Interviewer: The target is a fibronectin type III domain-containing protein from Bacillaceae, possibly just one domain of it: TDLRNRGKQQVNSLTKKLLPDAPAGLTAGTPTATSVSLSWEAVTHESGISEYRIYQDGVQVGTSATSSYQVTGLTAETTYNFEVTTVSQGIESNKSVAVSVTTAAA

The starting binder is an antibody Fv: VH: EVQLVESGAEVKKPGSSVKVSCKASGGTSSDYRITWVRQAPGQGLEWVGGFHSESGVTNYAQKFQGRVTITADESTSTAYMELTSLTSEDTAVYYCARRNVSSGESSEPWGQGTLVTVSS VL: DIQLTQSPSSLSASVGDRVTITCQASQDVRKYLNWYQQKPGKAPNLLIYDASNLQTGVPSRFRGSGSGTDFTFTISSLQPEDIATYYCQQRYTLPFTFGQGTRLEIK

Backbone model:
């Protein structure tokens, strides 16, 4: 058995174990004209979680150390799509299922 | 260890409302999630809704949207579920469950259940 | 909503038997599938979270596996105290639906 090939298999397996899970249960509270609170299920990982990243229409708008985030600076009566990722030791997860939010009238 | 005690059984008439309480005691945290689940006699479990304490965000199953309100009182460590416009189809045992967020090993204590009977 | 279908709906087995229950989701739920035990007259009790993680204090004879849409729950050696109804629940997308339950009896 080639030791180099077994080493490569072990590295690939360890990399899979290091990748944090994307958050589940992403939910939005009732929006205002300019803001909305987001909440998701906290993710666990062997190495811990360093942060969550919040994306608004594909662009990162913030980070959070906990499983919620208040998005601000939004425009009234506008629909936004939000996604969240998990970061552990510099490795970012895939994006969560998106939640669509339409802000209230001004 | 967190323990949950729910309010006592209720008998209600159709069209009325019920408010079930769920009091937590023990090593509680300010960052937690409450889940409400019901079970009609002889039937399976049905998710009603949930609440996240730090963000204040609630979520409800679509069939209950507009009839259910989940709240919490941090000063008494008590969560509430209010269901309005009751029909006989709402007869069930209502359970609360709680999970602390960001604690190490997490547990999910459940209340003992509150029987709500809706009859004319 | 994501539908969860458990198989079988009920079964009888002898003490010491290996018991297997399956849960099939109508959509991909990744690993976000929990298993609960509910004994008669009692509240449900979480046994396994995120498909395969044993909750603290749960005996090692209980085991879960699977991902995506197909999940399996196994009791390696059935004990008399395992008489219960078992439910799967997905926690990937709201609402966090349950399977219809599997009633387990001891012969």

Where do they meet?

Designer: Mainly along the target's loop from Asp21 to Gly29 and the stretch from Ser37 to Glu41. Heavy Arg33 and heavy Arg99 form salt bridges with Glu41, heavy CDR2 lies against Ser39, and the light chain covers much of the loop. Residues marked heavy or light are the binder's, the rest are the target's, and numbering is sequential along each chain. Structures and outcomes alike are computed, with no lab measurement behind them.

Interviewer: The first round combines heavy Ser55Lys and light Tyr32Arg. Are they affinity-enhancing, reducing or neutral?

Designer: Strongly affinity-reducing, by prediction. Heavy Ser55 only grazes the target near Ser39, while light Tyr32 hydrogen-bonds to the Ala22 backbone and rests on Ala24. The variant has no reliable pose, and the blame can't be divided between the swaps.

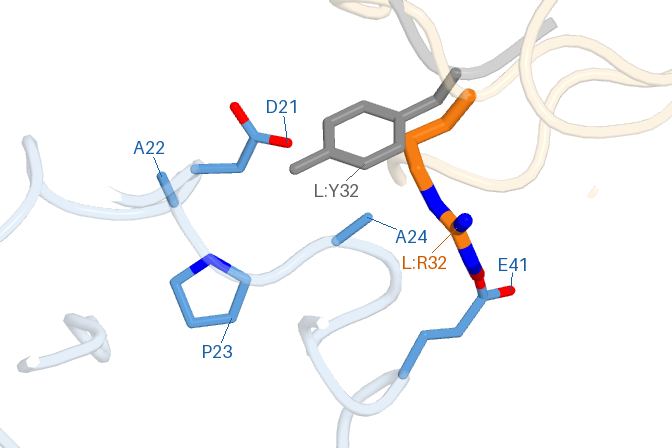
Light Tyr32Arg near Asp21, Ala22 and Ala24, with the old side chain gray, the new one orange and the target's residues blue. Each close-up shows one of several predicted models, with close polar atoms joined by dashes; the text counts only contacts that most of the models share.

Interviewer: What's the binding outcome of heavy Arg99His?

Designer: A large predicted reduction. This CDR3 arginine pairs with Glu41, and with histidine the complex can't be placed confidently. Being shorter and mostly uncharged, histidine probably can't replace that salt bridge.

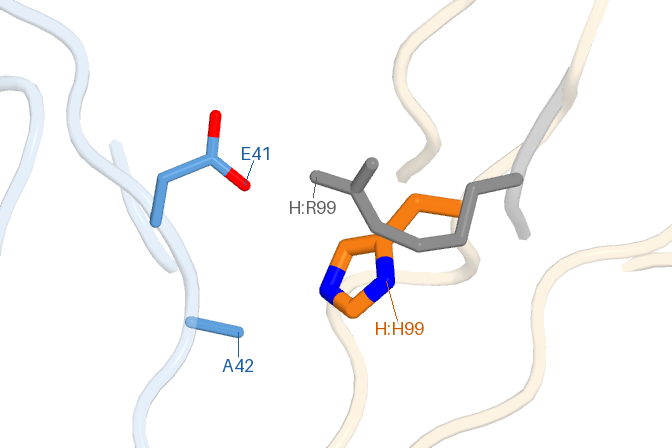
Heavy Arg99His beside Glu41 and Ala42.

Interviewer: Hypothetically, would light Tyr32Glu make binding worse or better?

Designer: Far worse, as modelled, and no trustworthy pose emerges. Glutamate removes the ring that rests on Ala24, so this part of the loop may need an aromatic partner.

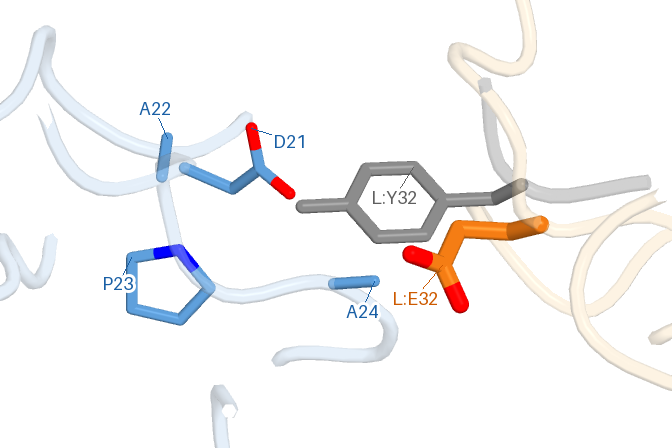
Light Tyr32Glu with the loop from Asp21 to Ala24.

Interviewer: In what direction, if any, would light Phe96Arg move binding?

Designer: Upward, in the prediction, so this becomes the working design. The phenylalanine in light CDR3 packs against Gly25, whereas arginine forms a salt bridge with Glu41. Light Leu94 picks up Gly25, though heavy Arg33 loses its own bridge to Glu41. Reaching that glutamate from the light chain plausibly helps.

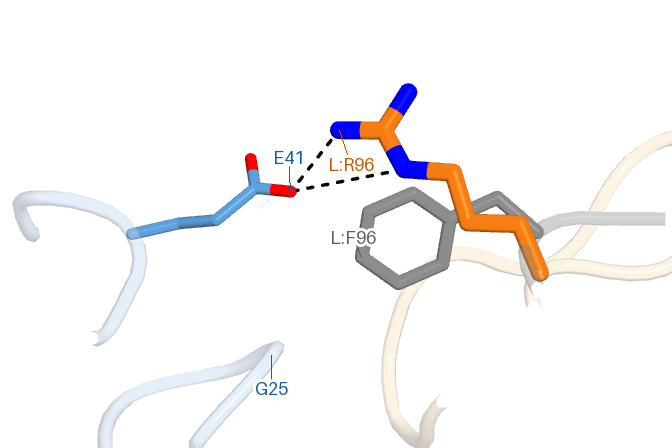
Light Phe96Arg with Gly25 and Glu41.

Interviewer: How would you categorise light Tyr92Lys?

Designer: As sharply affinity-reducing in the computed comparison. The tyrosine lies against Ala24 and Val97 and makes a backbone-to-backbone hydrogen bond with Gly25. Lysine merely brushes Ala24 and Gly25. A positive charge may be unwelcome here, with the target's Lys95 nearby.

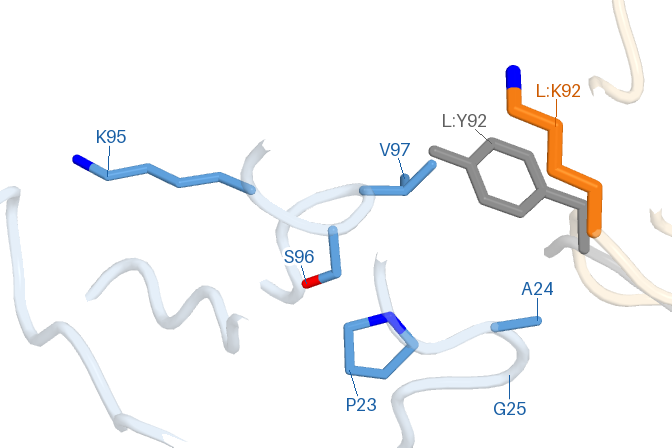
Light Tyr92Lys near Ala24, Gly25, Lys95 and Val97.

Interviewer: What comes of heavy His52Tyr?

Designer: A large reduction in predicted binding. The histidine hydrogen-bonds to Ser39. Tyrosine touches more, packing against Thr27, Ser39 and Trp40 and bonding to Glu41 and the Gly25 backbone. But the pose shifts: heavy Arg33 loses its bond to Ser39, and heavy Val57 leaves Ser37 and Ser39. The larger ring seems to gain contacts at its neighbours' expense.

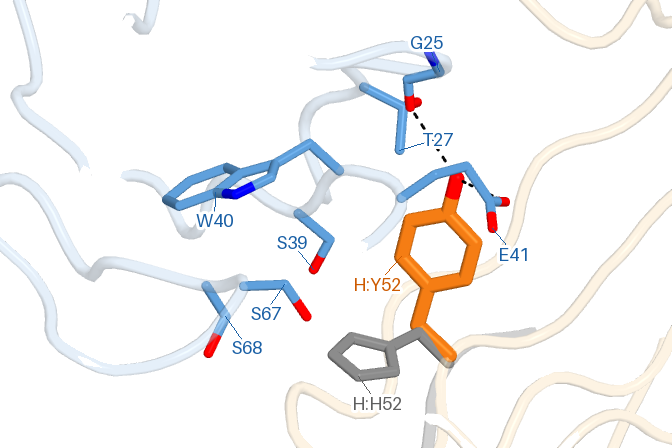
Heavy His52Tyr among Gly25, Thr27, Ser39, Trp40 and Glu41.

Interviewer: Would light Arg30Phe make it a worse binder or a better one?

Designer: Worse, by prediction. Neither residue keeps a steady hold on the target from this CDR1 position, so the contacts don't explain the drop.

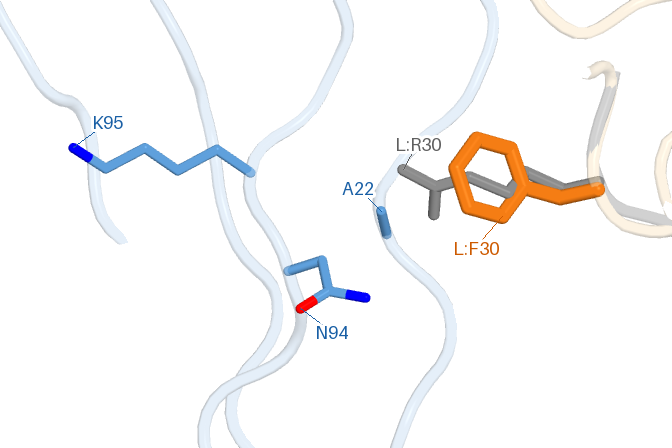
Light Arg30Phe with Ala22, Asn94 and Lys95.

Interviewer: Which way does heavy Arg33Gly move binding?

Designer: Steeply downward, as computed. This CDR1 arginine hydrogen-bonds to Ser39 and the Trp40 backbone and lies against Glu41. Glycine has no side chain for any of that, which may be why the variant finds no convincing pose.

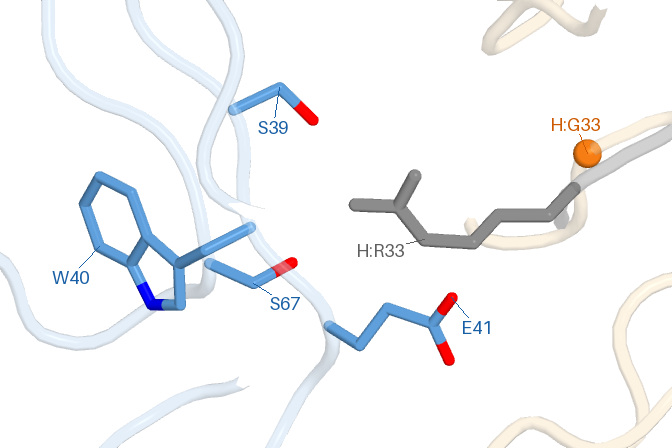
Heavy Arg33Gly laid onto the earlier design's pose, with Ser39, Trp40, Glu41 and Ser67.

Interviewer: Where does light Tyr32Lys fall: enhancing, reducing or neutral?

Designer: Heavily affinity-reducing, by prediction, and the pose is again uncertain. Lysine might seem a match for nearby Asp21, but both charges have now fared badly here. The likelier need is tyrosine's flat ring and hydrogen-bonding hydroxyl against the loop.

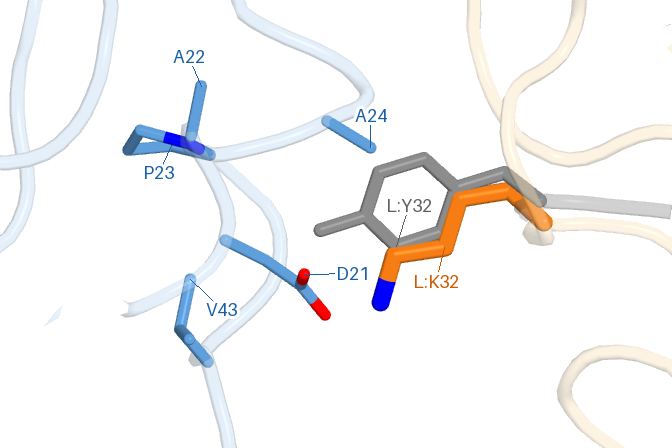
Light Tyr32Lys near Asp21, Ala22, Ala24 and Val43.

Interviewer: What's the outcome of heavy Arg33Tyr?

Designer: A large modelled reduction. Tyrosine keeps the Trp40 backbone bond and the Glu41 packing, lies against Trp40, and adds bonds to Ser67 and the Ala42 backbone. Heavy His52 also reaches Ser67. However, the arginine's bond to Ser39 goes, and light Tyr92 comes off Ala24. Taken with glycine, this suggests that positive charge beside Glu41 matters more than extra contacts.

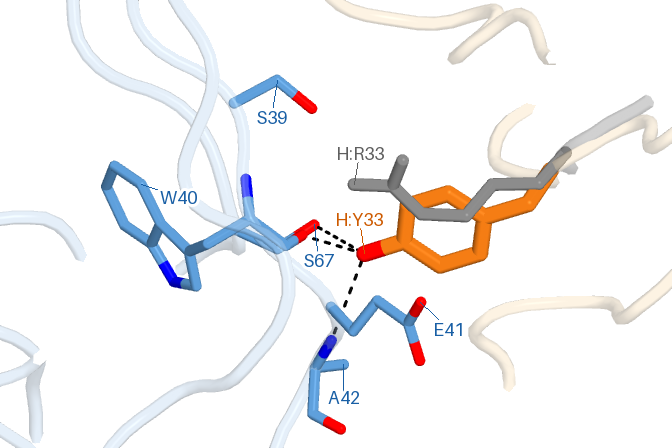
Heavy Arg33Tyr with Ser39, Trp40, Glu41, Ala42 and Ser67.

Interviewer: Would binding be worse or better with light Tyr92Asn?

Designer: Better, in the prediction, and it joins light Arg96 in the working design. Asparagine gives up the packing on Ala24 and Val97 but keeps the backbone bond to Gly25, while light Arg30 gains a bond to the Ala22 backbone. The ring appears dispensable, and a smaller residue may let light CDR1 settle against the loop.

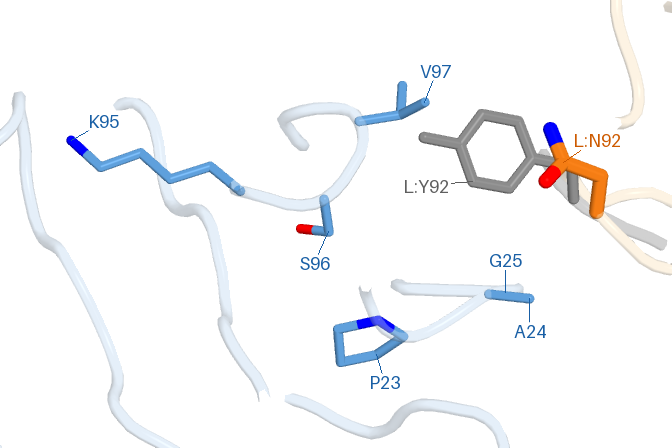
Light Tyr92Asn near Ala24, Gly25 and Val97.

Interviewer: In what direction do heavy Glu105Val and light Arg96Glu together take binding?

Designer: Far downward, as modelled. Heavy Glu105 sits close to the like-charged Glu41, and valine removes that pairing without making a lasting contact. Light Glu96, though, replaces a salt bridge with another acid beside Glu41. Heavy Asn59 gains packing on Thr27. Repulsion at light 96 is a plausible cause, but neither swap is isolated.

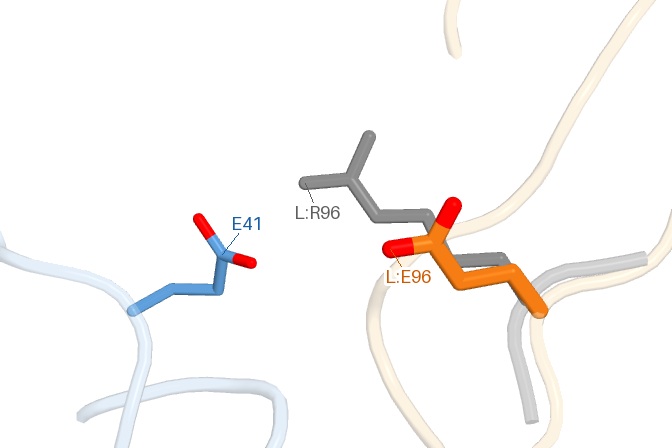
Light Arg96Glu beside Glu41.

Interviewer: Categorise light Arg30Phe combined with light Leu94Tyr.

Designer: Affinity-reducing, by prediction. Light Phe30 loses the arginine's bond to Ala22 and only skims Val97. Light Tyr94 covers Gly25 and Thr27, as leucine does. Around them, light Tyr32 trades a bond to Asp21 for one to the Ala22 backbone, light Lys31 meets Asp21, light Thr93 meets Val97, and heavy Arg33 lets go of Ser39. The phenylalanine already fared worse alone, so the tyrosine's share is unclear.

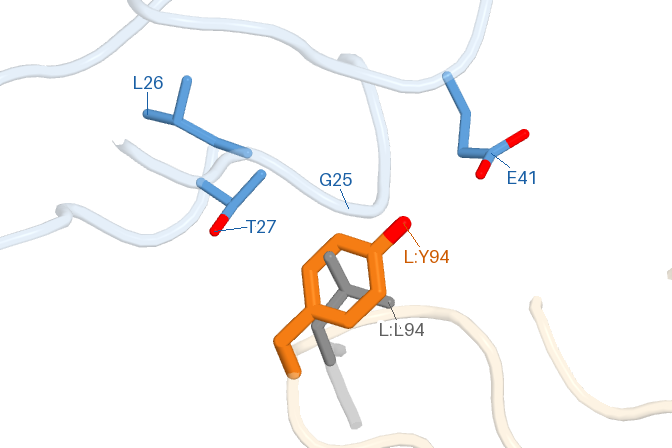
Light Leu94Tyr with Gly25, Leu26, Thr27 and Glu41.

Interviewer: What's the binding outcome of light Asn92Asp with light Arg96Trp?

Designer: A predicted improvement, and both enter the working design. Light Asp92 loses the backbone bond to Gly25 and only just reaches Ala24. Light Trp96 gives up the salt bridge but packs against both Gly25 and Glu41, and heavy Asn59 gains contact with Thr27. The broad ring may usefully span the two stretches while the heavy arginines balance Glu41's charge, though neither swap can be credited alone.

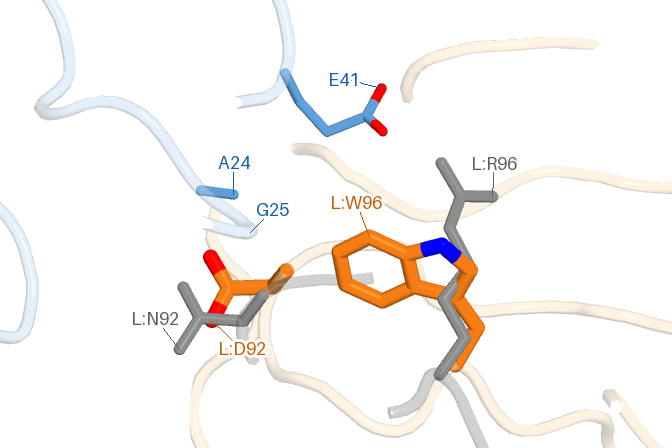
Light Arg96Trp and light Asn92Asp with Ala24, Gly25 and Glu41.

Interviewer: Would heavy His52Asn leave binding worse or better?

Designer: Much worse, as computed. Histidine now packs against Ser39, and asparagine keeps that contact and adds a hydrogen bond. Heavy Arg33 gains a bond to Ser67, and heavy Glu54 bonds to Thr66 and Ser68. Yet heavy Arg33 stops packing on Glu41, and heavy Val57 leaves Thr27. Histidine may be what keeps those neighbours in place.

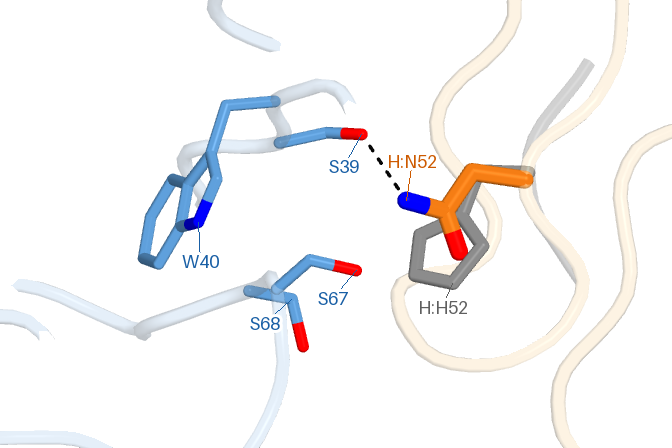
Heavy His52Asn with Ser39, Trp40, Ser67 and Ser68.

Interviewer: Which way, if any, would heavy His52Lys move it?

Designer: Sharply downward, by prediction. Lysine also lies against Ser39, but heavy Arg33 again gains a bond to Ser67 and loses its packing on Glu41. All three replacements disturb that arginine, which suggests histidine's compact ring helps position it.

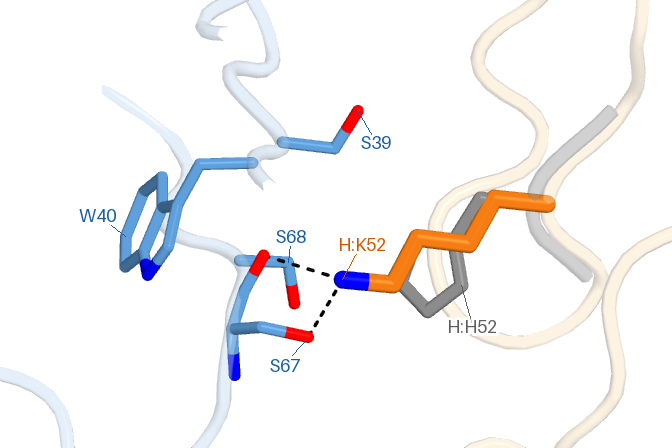
Heavy His52Lys with Ser39, Trp40, Ser67 and Ser68.

Interviewer: Which design is best overall?

Designer: The working design with light Asp92 and light Trp96. Its modelled interface is confident, and its predicted binding is far better than the start's.

Its sequence is: VH: EVQLVESGAEVKKPGSSVKVSCKASGGTSSDYRITWVRQAPGQGLEWVGGFHSESGVTNYAQKFQGRVTITADESTSTAYMELTSLTSEDTAVYYCARRNVSSGESSEPWGQGTLVTVSS VL: DIQLTQSPSSLSASVGDRVTITCQASQDVRKYLNWYQQKPGKAPNLLIYDASNLQTGVPSRFRGSGSGTDFTFTISSLQPEDIATYYCQQRDTLPWTFGQGTRLEIK

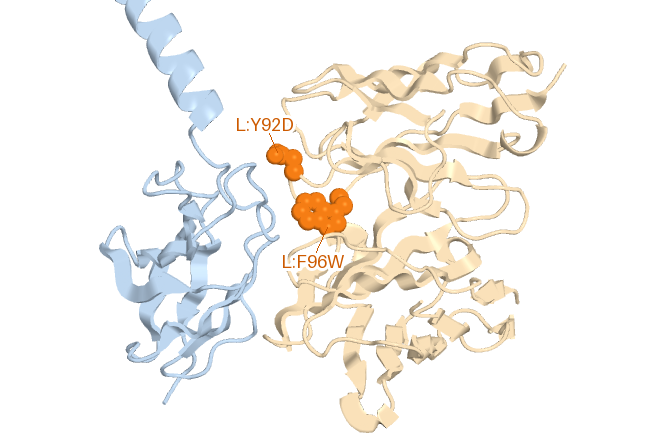
The whole final complex, with the target pale blue, the binder pale orange and the side chains that differ from the start as orange spheres.

Interviewer: So what does this target want from a binder?

Designer: The predictions favor arginines at heavy 33 and heavy 99, both forming salt bridges with Glu41, with heavy Arg33 also bonding to the Trp40 backbone. They favor histidine at heavy 52 against Ser39, beside heavy Val57 and heavy Asn59, which both reach Thr27.

On the loop, they favor tyrosine at light 32, ending up against Asp21, and arginine at light 30, bonding to the Ala22 backbone. Light 92 does well with a small polar or acidic residue. Light 96 does well with a long side chain that reaches Glu41, either arginine or, best of all, tryptophan paired with light Asp92.

They argue against a charged residue at light 32, lysine at light 92, phenylalanine at light 30 and probably an acid at light 96. They also discourage trading heavy Arg33 or heavy His52 for extra contacts, since added hydrogen bonds there repeatedly come with weaker predicted binding.